# Substitutions in a nanobody against a Nostocales oxidoreductase

The target is an SDR family NAD(P)-dependent oxidoreductase from Nostocales, possibly a single domain of it.

Target sequence: MNHTLKNKRALITGGSRGIGAAIVKRLASVGADIALTYTSSPNQANEVVQAAEALGVQALAIQTGHKSFY

Starting nanobody (VHH), numbered sequentially along the chain: DVQLVESGGGLVNPGGSLRLSCAASGRTFTLGITGWFRQAPGKEREFVVAILYDGRTFDAVSLEGRFTISRDNAKNTVYLQINSLRPEDTAVYYCASNRVDAAGRARDLDLYRYWGQGTLVTVSS

All structures and binding outcomes described here are computer predictions, not measurements.

## 1. V100I, D101L and G104I

The first mutant places larger aliphatic side chains at three CDR3 positions. Its parent, the starting nanobody, has no reliably predicted position on the target, so V100, D101 and G104 have no known partners.

The mutant ranks lower and is dropped. It has no dependable pose either, so the added hydrophobic surface cannot be tied to any contact.

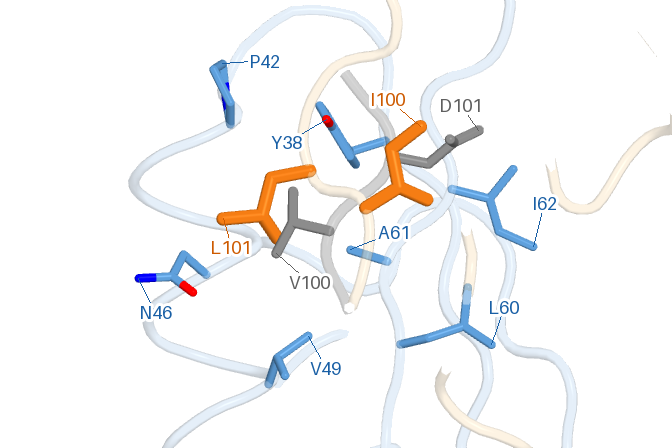
V100I and D101L near target Y38, P42, N46 and A61, with old side chains in gray, new ones in orange and target residues in blue. Throughout, dashed lines are the polar contacts of just the one model drawn; a bond that most other predictions lack is treated as absent in the text.

## 2. Y53K and R113T

Lysine replaces the nanobody's aromatic Y53 in CDR2, and threonine replaces its positively charged R113 in CDR3. Neither original residue has an established contact.

This pair ranks below the parent. Placement remains uncertain, and the loss cannot be assigned to either substitution.

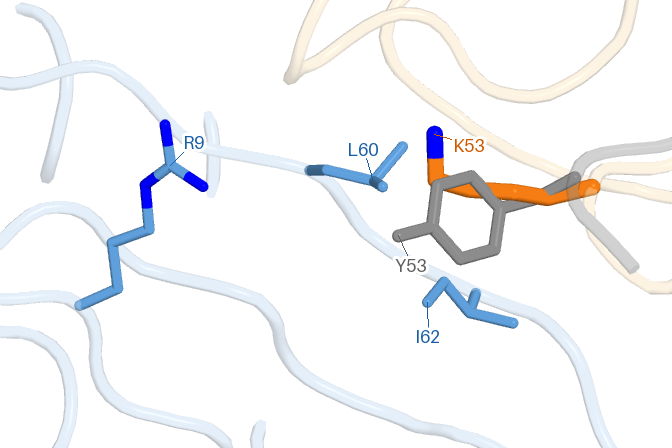
Y53K shown with target R9, L60 and I62.

## 3. Y53W

Here the nanobody's Y53, still without a defined partner, becomes tryptophan, a broader ring system with no hydroxyl.

The ranking is essentially unchanged, and the parent stays. A larger aromatic group at this position is not enough to settle the nanobody onto the target.

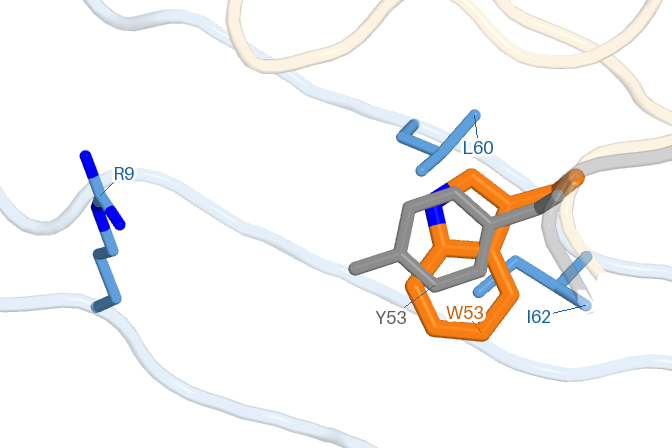
Y53W shown with target R9, L60 and I62.

## 4. T30S and R113L

T30S removes a methyl group in CDR1 while keeping the hydroxyl, and R113L trades a charge for a hydrophobic side chain in CDR3. What the old residues touch is unknown.

The result is a lower rank. No credible binding mode emerges, so there are no contacts to explain it.

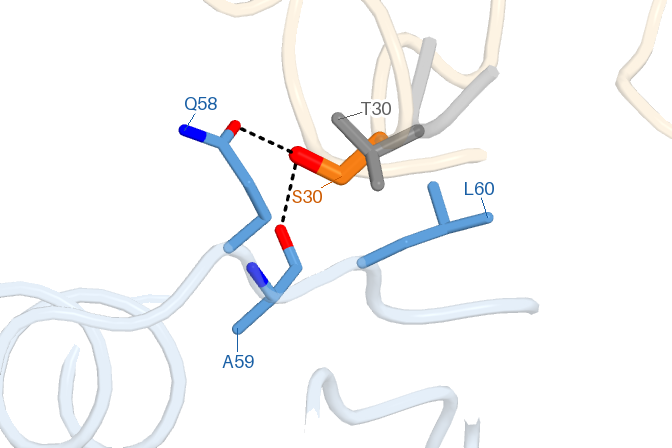
T30S beside target Q58, A59 and L60.

## 5. F58Y

This substitution adds a hydroxyl to the nanobody's F58, a CDR2 residue with no assignable contact in the parent.

Mutant and parent rank about level. The new hydrogen-bonding group leaves the pose unresolved and is not kept.

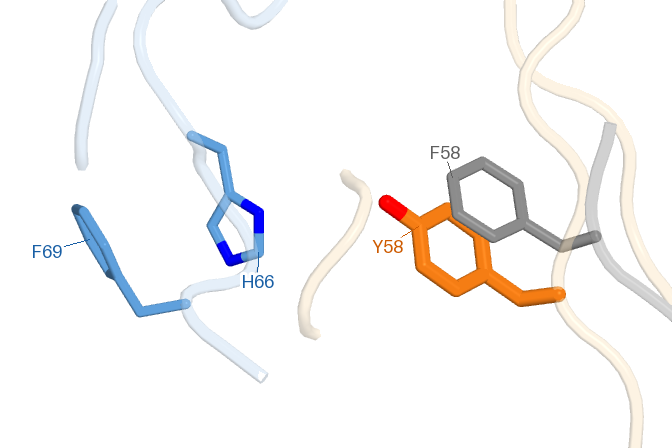
F58Y with target H66 and F69.

## 6. Y53D and D101Y

The nanobody's Y53 and D101 exchange residue types, moving a negative charge from CDR3 to CDR2 and a ring the other way. Neither has a known partner beforehand.

The exchange ranks lower. The complex is again too uncertain to show which half is responsible.

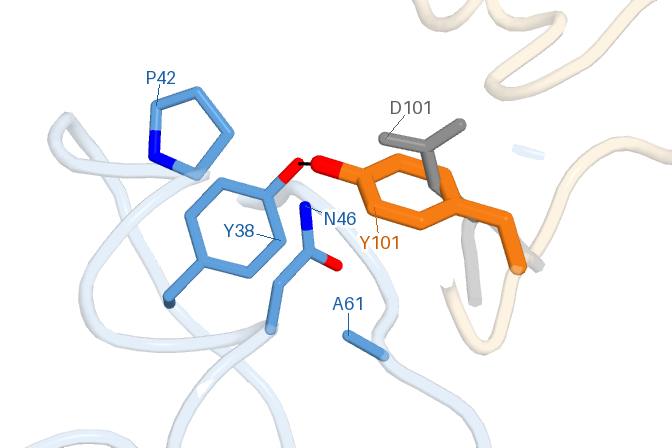
D101Y near target Y38, P42, N46 and A61, with the old binder laid onto the new pose.

## 7. T30S and R113Y

Serine again replaces T30 in CDR1, now with tyrosine in place of R113 in CDR3. The parent offers no trustworthy contacts for either site.

This mutant roughly ties with the parent, which is retained. Since it differs from mutant 4 only at position 113, tyrosine seems better tolerated there than leucine, though neither gives a well-defined complex.

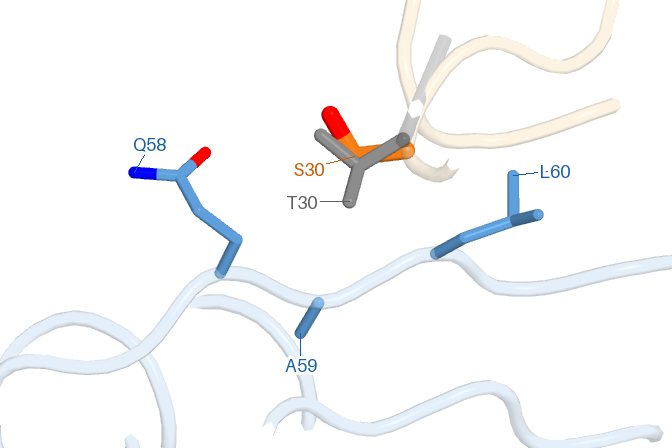
T30S alongside target Q58, A59 and L60.

## 8. T30W, Y53H and D101T

Each loop changes: CDR1 receives a bulky tryptophan, CDR2 a smaller, more polar ring, and CDR3 a neutral threonine. The three outgoing residues have no established partners.

Together the substitutions rank lower. The nanobody still lacks a convincing position, leaving the cause open.

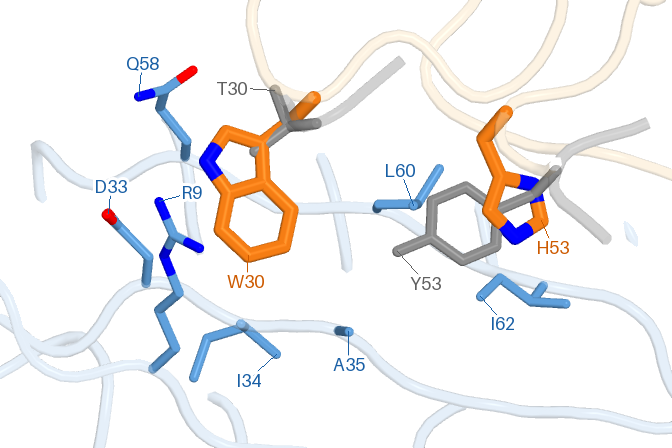
T30W and Y53H among target R9, D33, A35, Q58, L60 and I62.

## 9. F58D

The nanobody's F58, whose contacts remain undefined, gives up its ring for a short acidic side chain.

The rank hardly moves, and the pose stays uncertain. With tyrosine and aspartate both making little difference, position 58 appears to matter little in this parent.

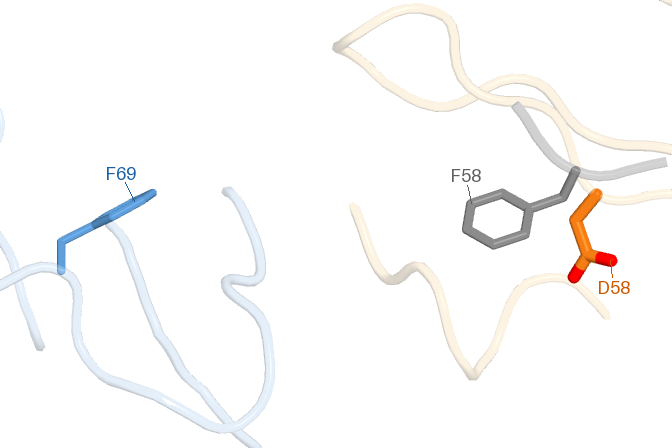
F58D shown with target F69.

## 10. F29R

In CDR1, hydrophobic F29 becomes a long, positively charged arginine. The phenylalanine has no known contact.

This mutant ranks higher and becomes the parent. A defined pose now appears, in which the nanobody's R29 forms a salt bridge with D33 on a target strand. It also lies close to the target's R9, a like charge that may offset some of the benefit.

Because the substitution is made alone, it earns the credit. A plausible reason is that a charge pair favors one particular placement, whereas a phenylalanine offers little to this charged patch.

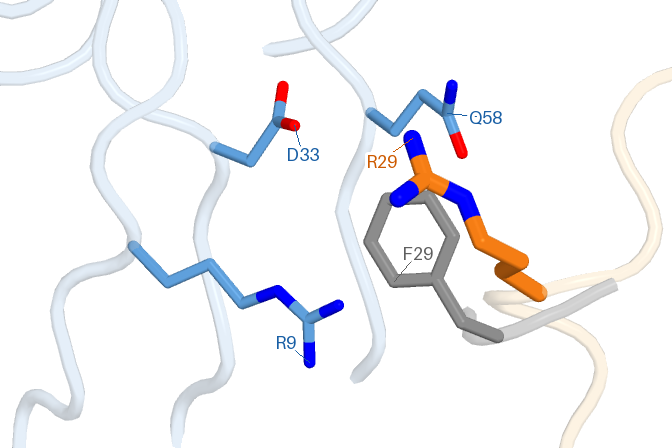
F29R with target R9, D33 and Q58.

## 11. T30S and A103P

The nanobody's T30, in CDR1, rests against target strand residues Q58, A59 and L60 and becomes serine. Its A103, in CDR3, makes a backbone hydrogen bond to target Q63 and becomes proline.

The pair ranks above the parent, and both substitutions are carried forward. S30 hydrogen-bonds to target E53 and the backbone of target A59, while P103 packs against Q63 in place of the earlier bond.

Elsewhere in CDR1, the backbones of T28 and R29 gain hydrogen bonds to target Q58 and R9, respectively, and R29 also bonds to the backbone of target N7. In CDR3, R105 loses its contacts with target P42 and N43, and R113 loses a salt bridge to target E53.

Serine may let CDR1 sit closer, and proline may stiffen CDR3. Neither is tested alone, and T30S brought no gain in the combinations tried before a pose emerged.

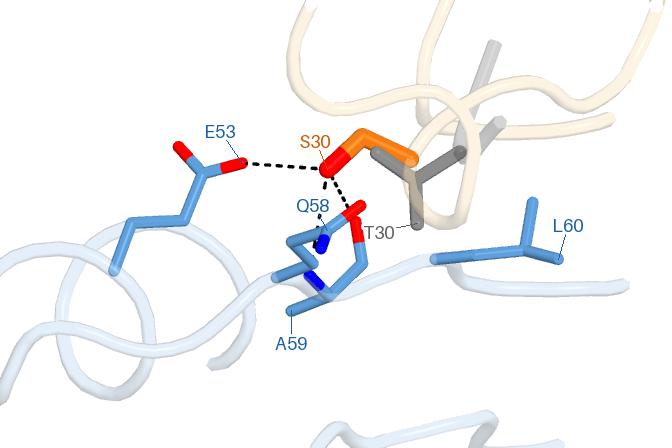
T30S with target E53, Q58, A59 and L60.

## 12. F58Y

F58Y returns in a parent where the nanobody's F58 lies against Y70, the end of the target chain shown.

Once more the ranking is about even, so phenylalanine stays. The tyrosine keeps no persistent contact with the target, which suggests that the contact with Y70 contributes little.

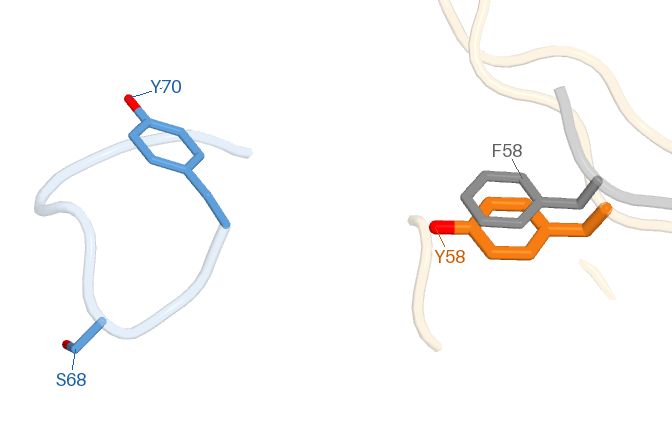
F58Y near target S68 and Y70.

## 13. D101T

The backbone of the nanobody's D101 hydrogen-bonds to target Y38 and pairs with the backbone of target A61 and Q63. Threonine replaces its charged side chain with a neutral one that branches next to the main chain.

The mutant ranks lower and is set aside. T101 keeps those backbone bonds and adds packing against target I62. The nanobody's Y53 also gains contact with target R9 and A35, and its A102 with target Q63.

In CDR1, however, R29 loses its bond to target N7 and S30 its bond to target E53. The branched side chain may shift the nanobody at CDR1's expense, but the contacts give no clear explanation.

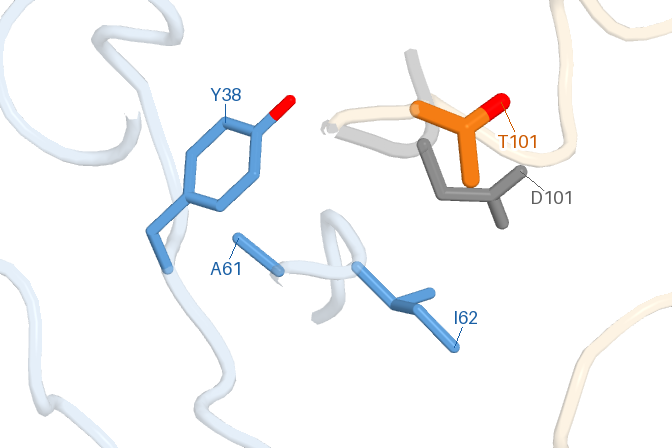
D101T with target Y38, A61 and I62.

## 14. D101A

The same aspartate, held through its backbone to target Y38, A61 and Q63, is now trimmed to alanine.

Alanine ranks higher, making this mutant the new parent. A101 preserves the backbone bonds and packs against target I62. CDR2 also engages further: Y53 touches target A35, D54 touches I62, and R56 hydrogen-bonds to the backbone of Q63. The R29 backbone bond to target R9 and the S30 bond to target E53 are lost.

Threonine also removes the charge, reaches I62 and loses the E53 bond, so those features cannot explain the opposite outcomes. More likely, a small methyl group suits a place where two backbones run close together.

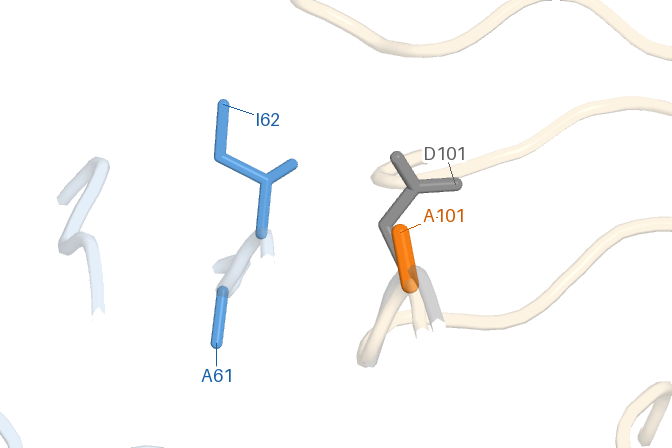
D101A beside target A61 and I62.

## 15. R27N, S30R and A101G

In CDR1, R27, which packs against target Q58, shortens to asparagine, and S30, which only grazes target E53, Q58, A59 and L60, grows to arginine. In CDR3, A101 becomes glycine, removing the methyl group from the residue that contacts target I62 and bonds to Y38, A61 and Q63.

This mutant ranks far lower, and the parent stands. The defined pose disappears altogether. Arginine may crowd the strand at position 30, glycine may loosen the backbone pairing, and asparagine may lack the reach of R27. Any of these could contribute, and the mutant does not separate them.

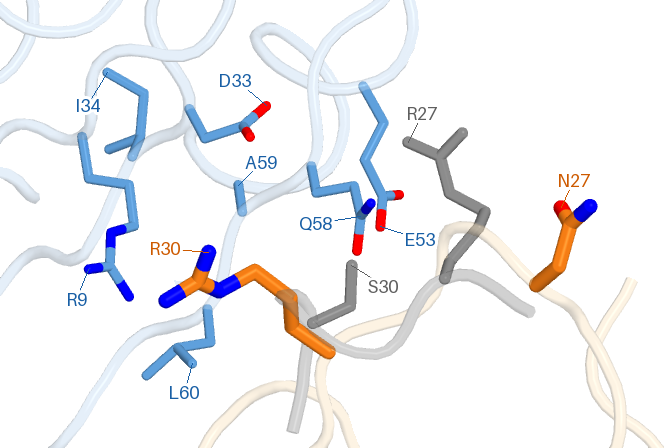
S30R and R27N with target R9, D33, E53, Q58, A59 and L60.

## 16. G32A, Y53W and L111F

G32 in CDR1 makes only glancing contact with target L60, A61 and I62. Y53 in CDR2 hydrogen-bonds to target R9 and packs against R9, A35, L60 and I62, while L111 in CDR3 has no lasting contact. All three become larger.

The combination ranks higher, and all three substitutions are kept. A32 packs against target L60. W53 covers target A35, L60 and I62 but gives up the contacts with R9. F111 finds no steady partner, and the nanobody's V100 loses its packing against target A61.

The added methyl and broader ring probably suit this hydrophobic strand surface. Y53W alone made little difference in the starting nanobody, so any benefit may depend on an established pose or on the accompanying substitutions.

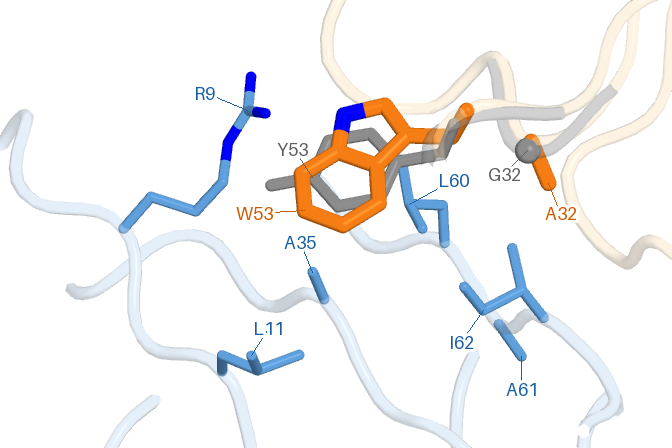
Y53W and G32A with target R9, L11, A35, L60, A61 and I62.

## The resulting design and what the target wants

Mutant 16 is the best design overall. It carries F29R, T30S, G32A, Y53W, D101A, A103P and L111F and ranks far higher than the starting nanobody, although its interface is predicted with only moderate confidence.

Final sequence: DVQLVESGGGLVNPGGSLRLSCAASGRTRSLAITGWFRQAPGKEREFVVAILWDGRTFDAVSLEGRFTISRDNAKNTVYLQINSLRPEDTAVYYCASNRVAAPGRARDLDFYRYWGQGTLVTVSS

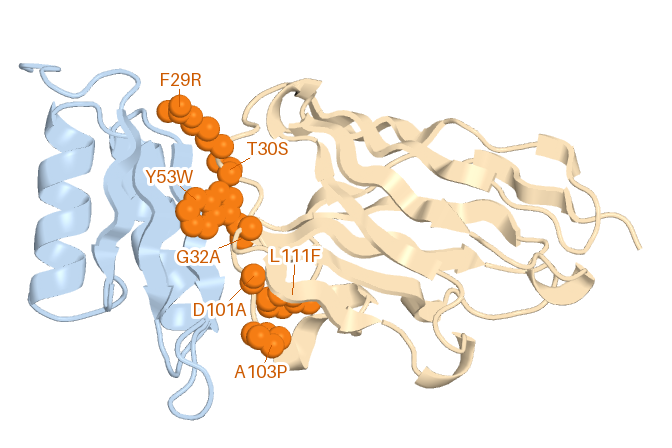
The whole final complex, with the target in pale blue, the nanobody in pale orange and side chains that differ from the start as orange spheres.

The predictions favor a binder that follows the target strand from Q58 to Q63. Nanobody R99 and A101 pair with its backbone, and position 101 does best with alanine. At the CDR1 end, T28 and R29 bond through their backbones to target Q58, and the small, polar S30 bonds to the backbone of A59.

Around this strand, the modelled interface favors long, positive side chains facing the target's acids: R29 with D33, and R27 and R99 with E53. Of these, only R29 is supported by a single substitution. Nonpolar nanobody residues supply the packing, with A32 on target L60, W53 across A35, L60 and I62, V100 against Y38, P42 and N46, and P103 on Q63.

The predictions argue against threonine at nanobody position 101. Larger residues or glycine there, and bulky residues at position 30, also appear only in lower-ranking mutants, though always with other changes. Varying position 58 brings no predicted gain, and more contacts do not by themselves mean stronger predicted binding.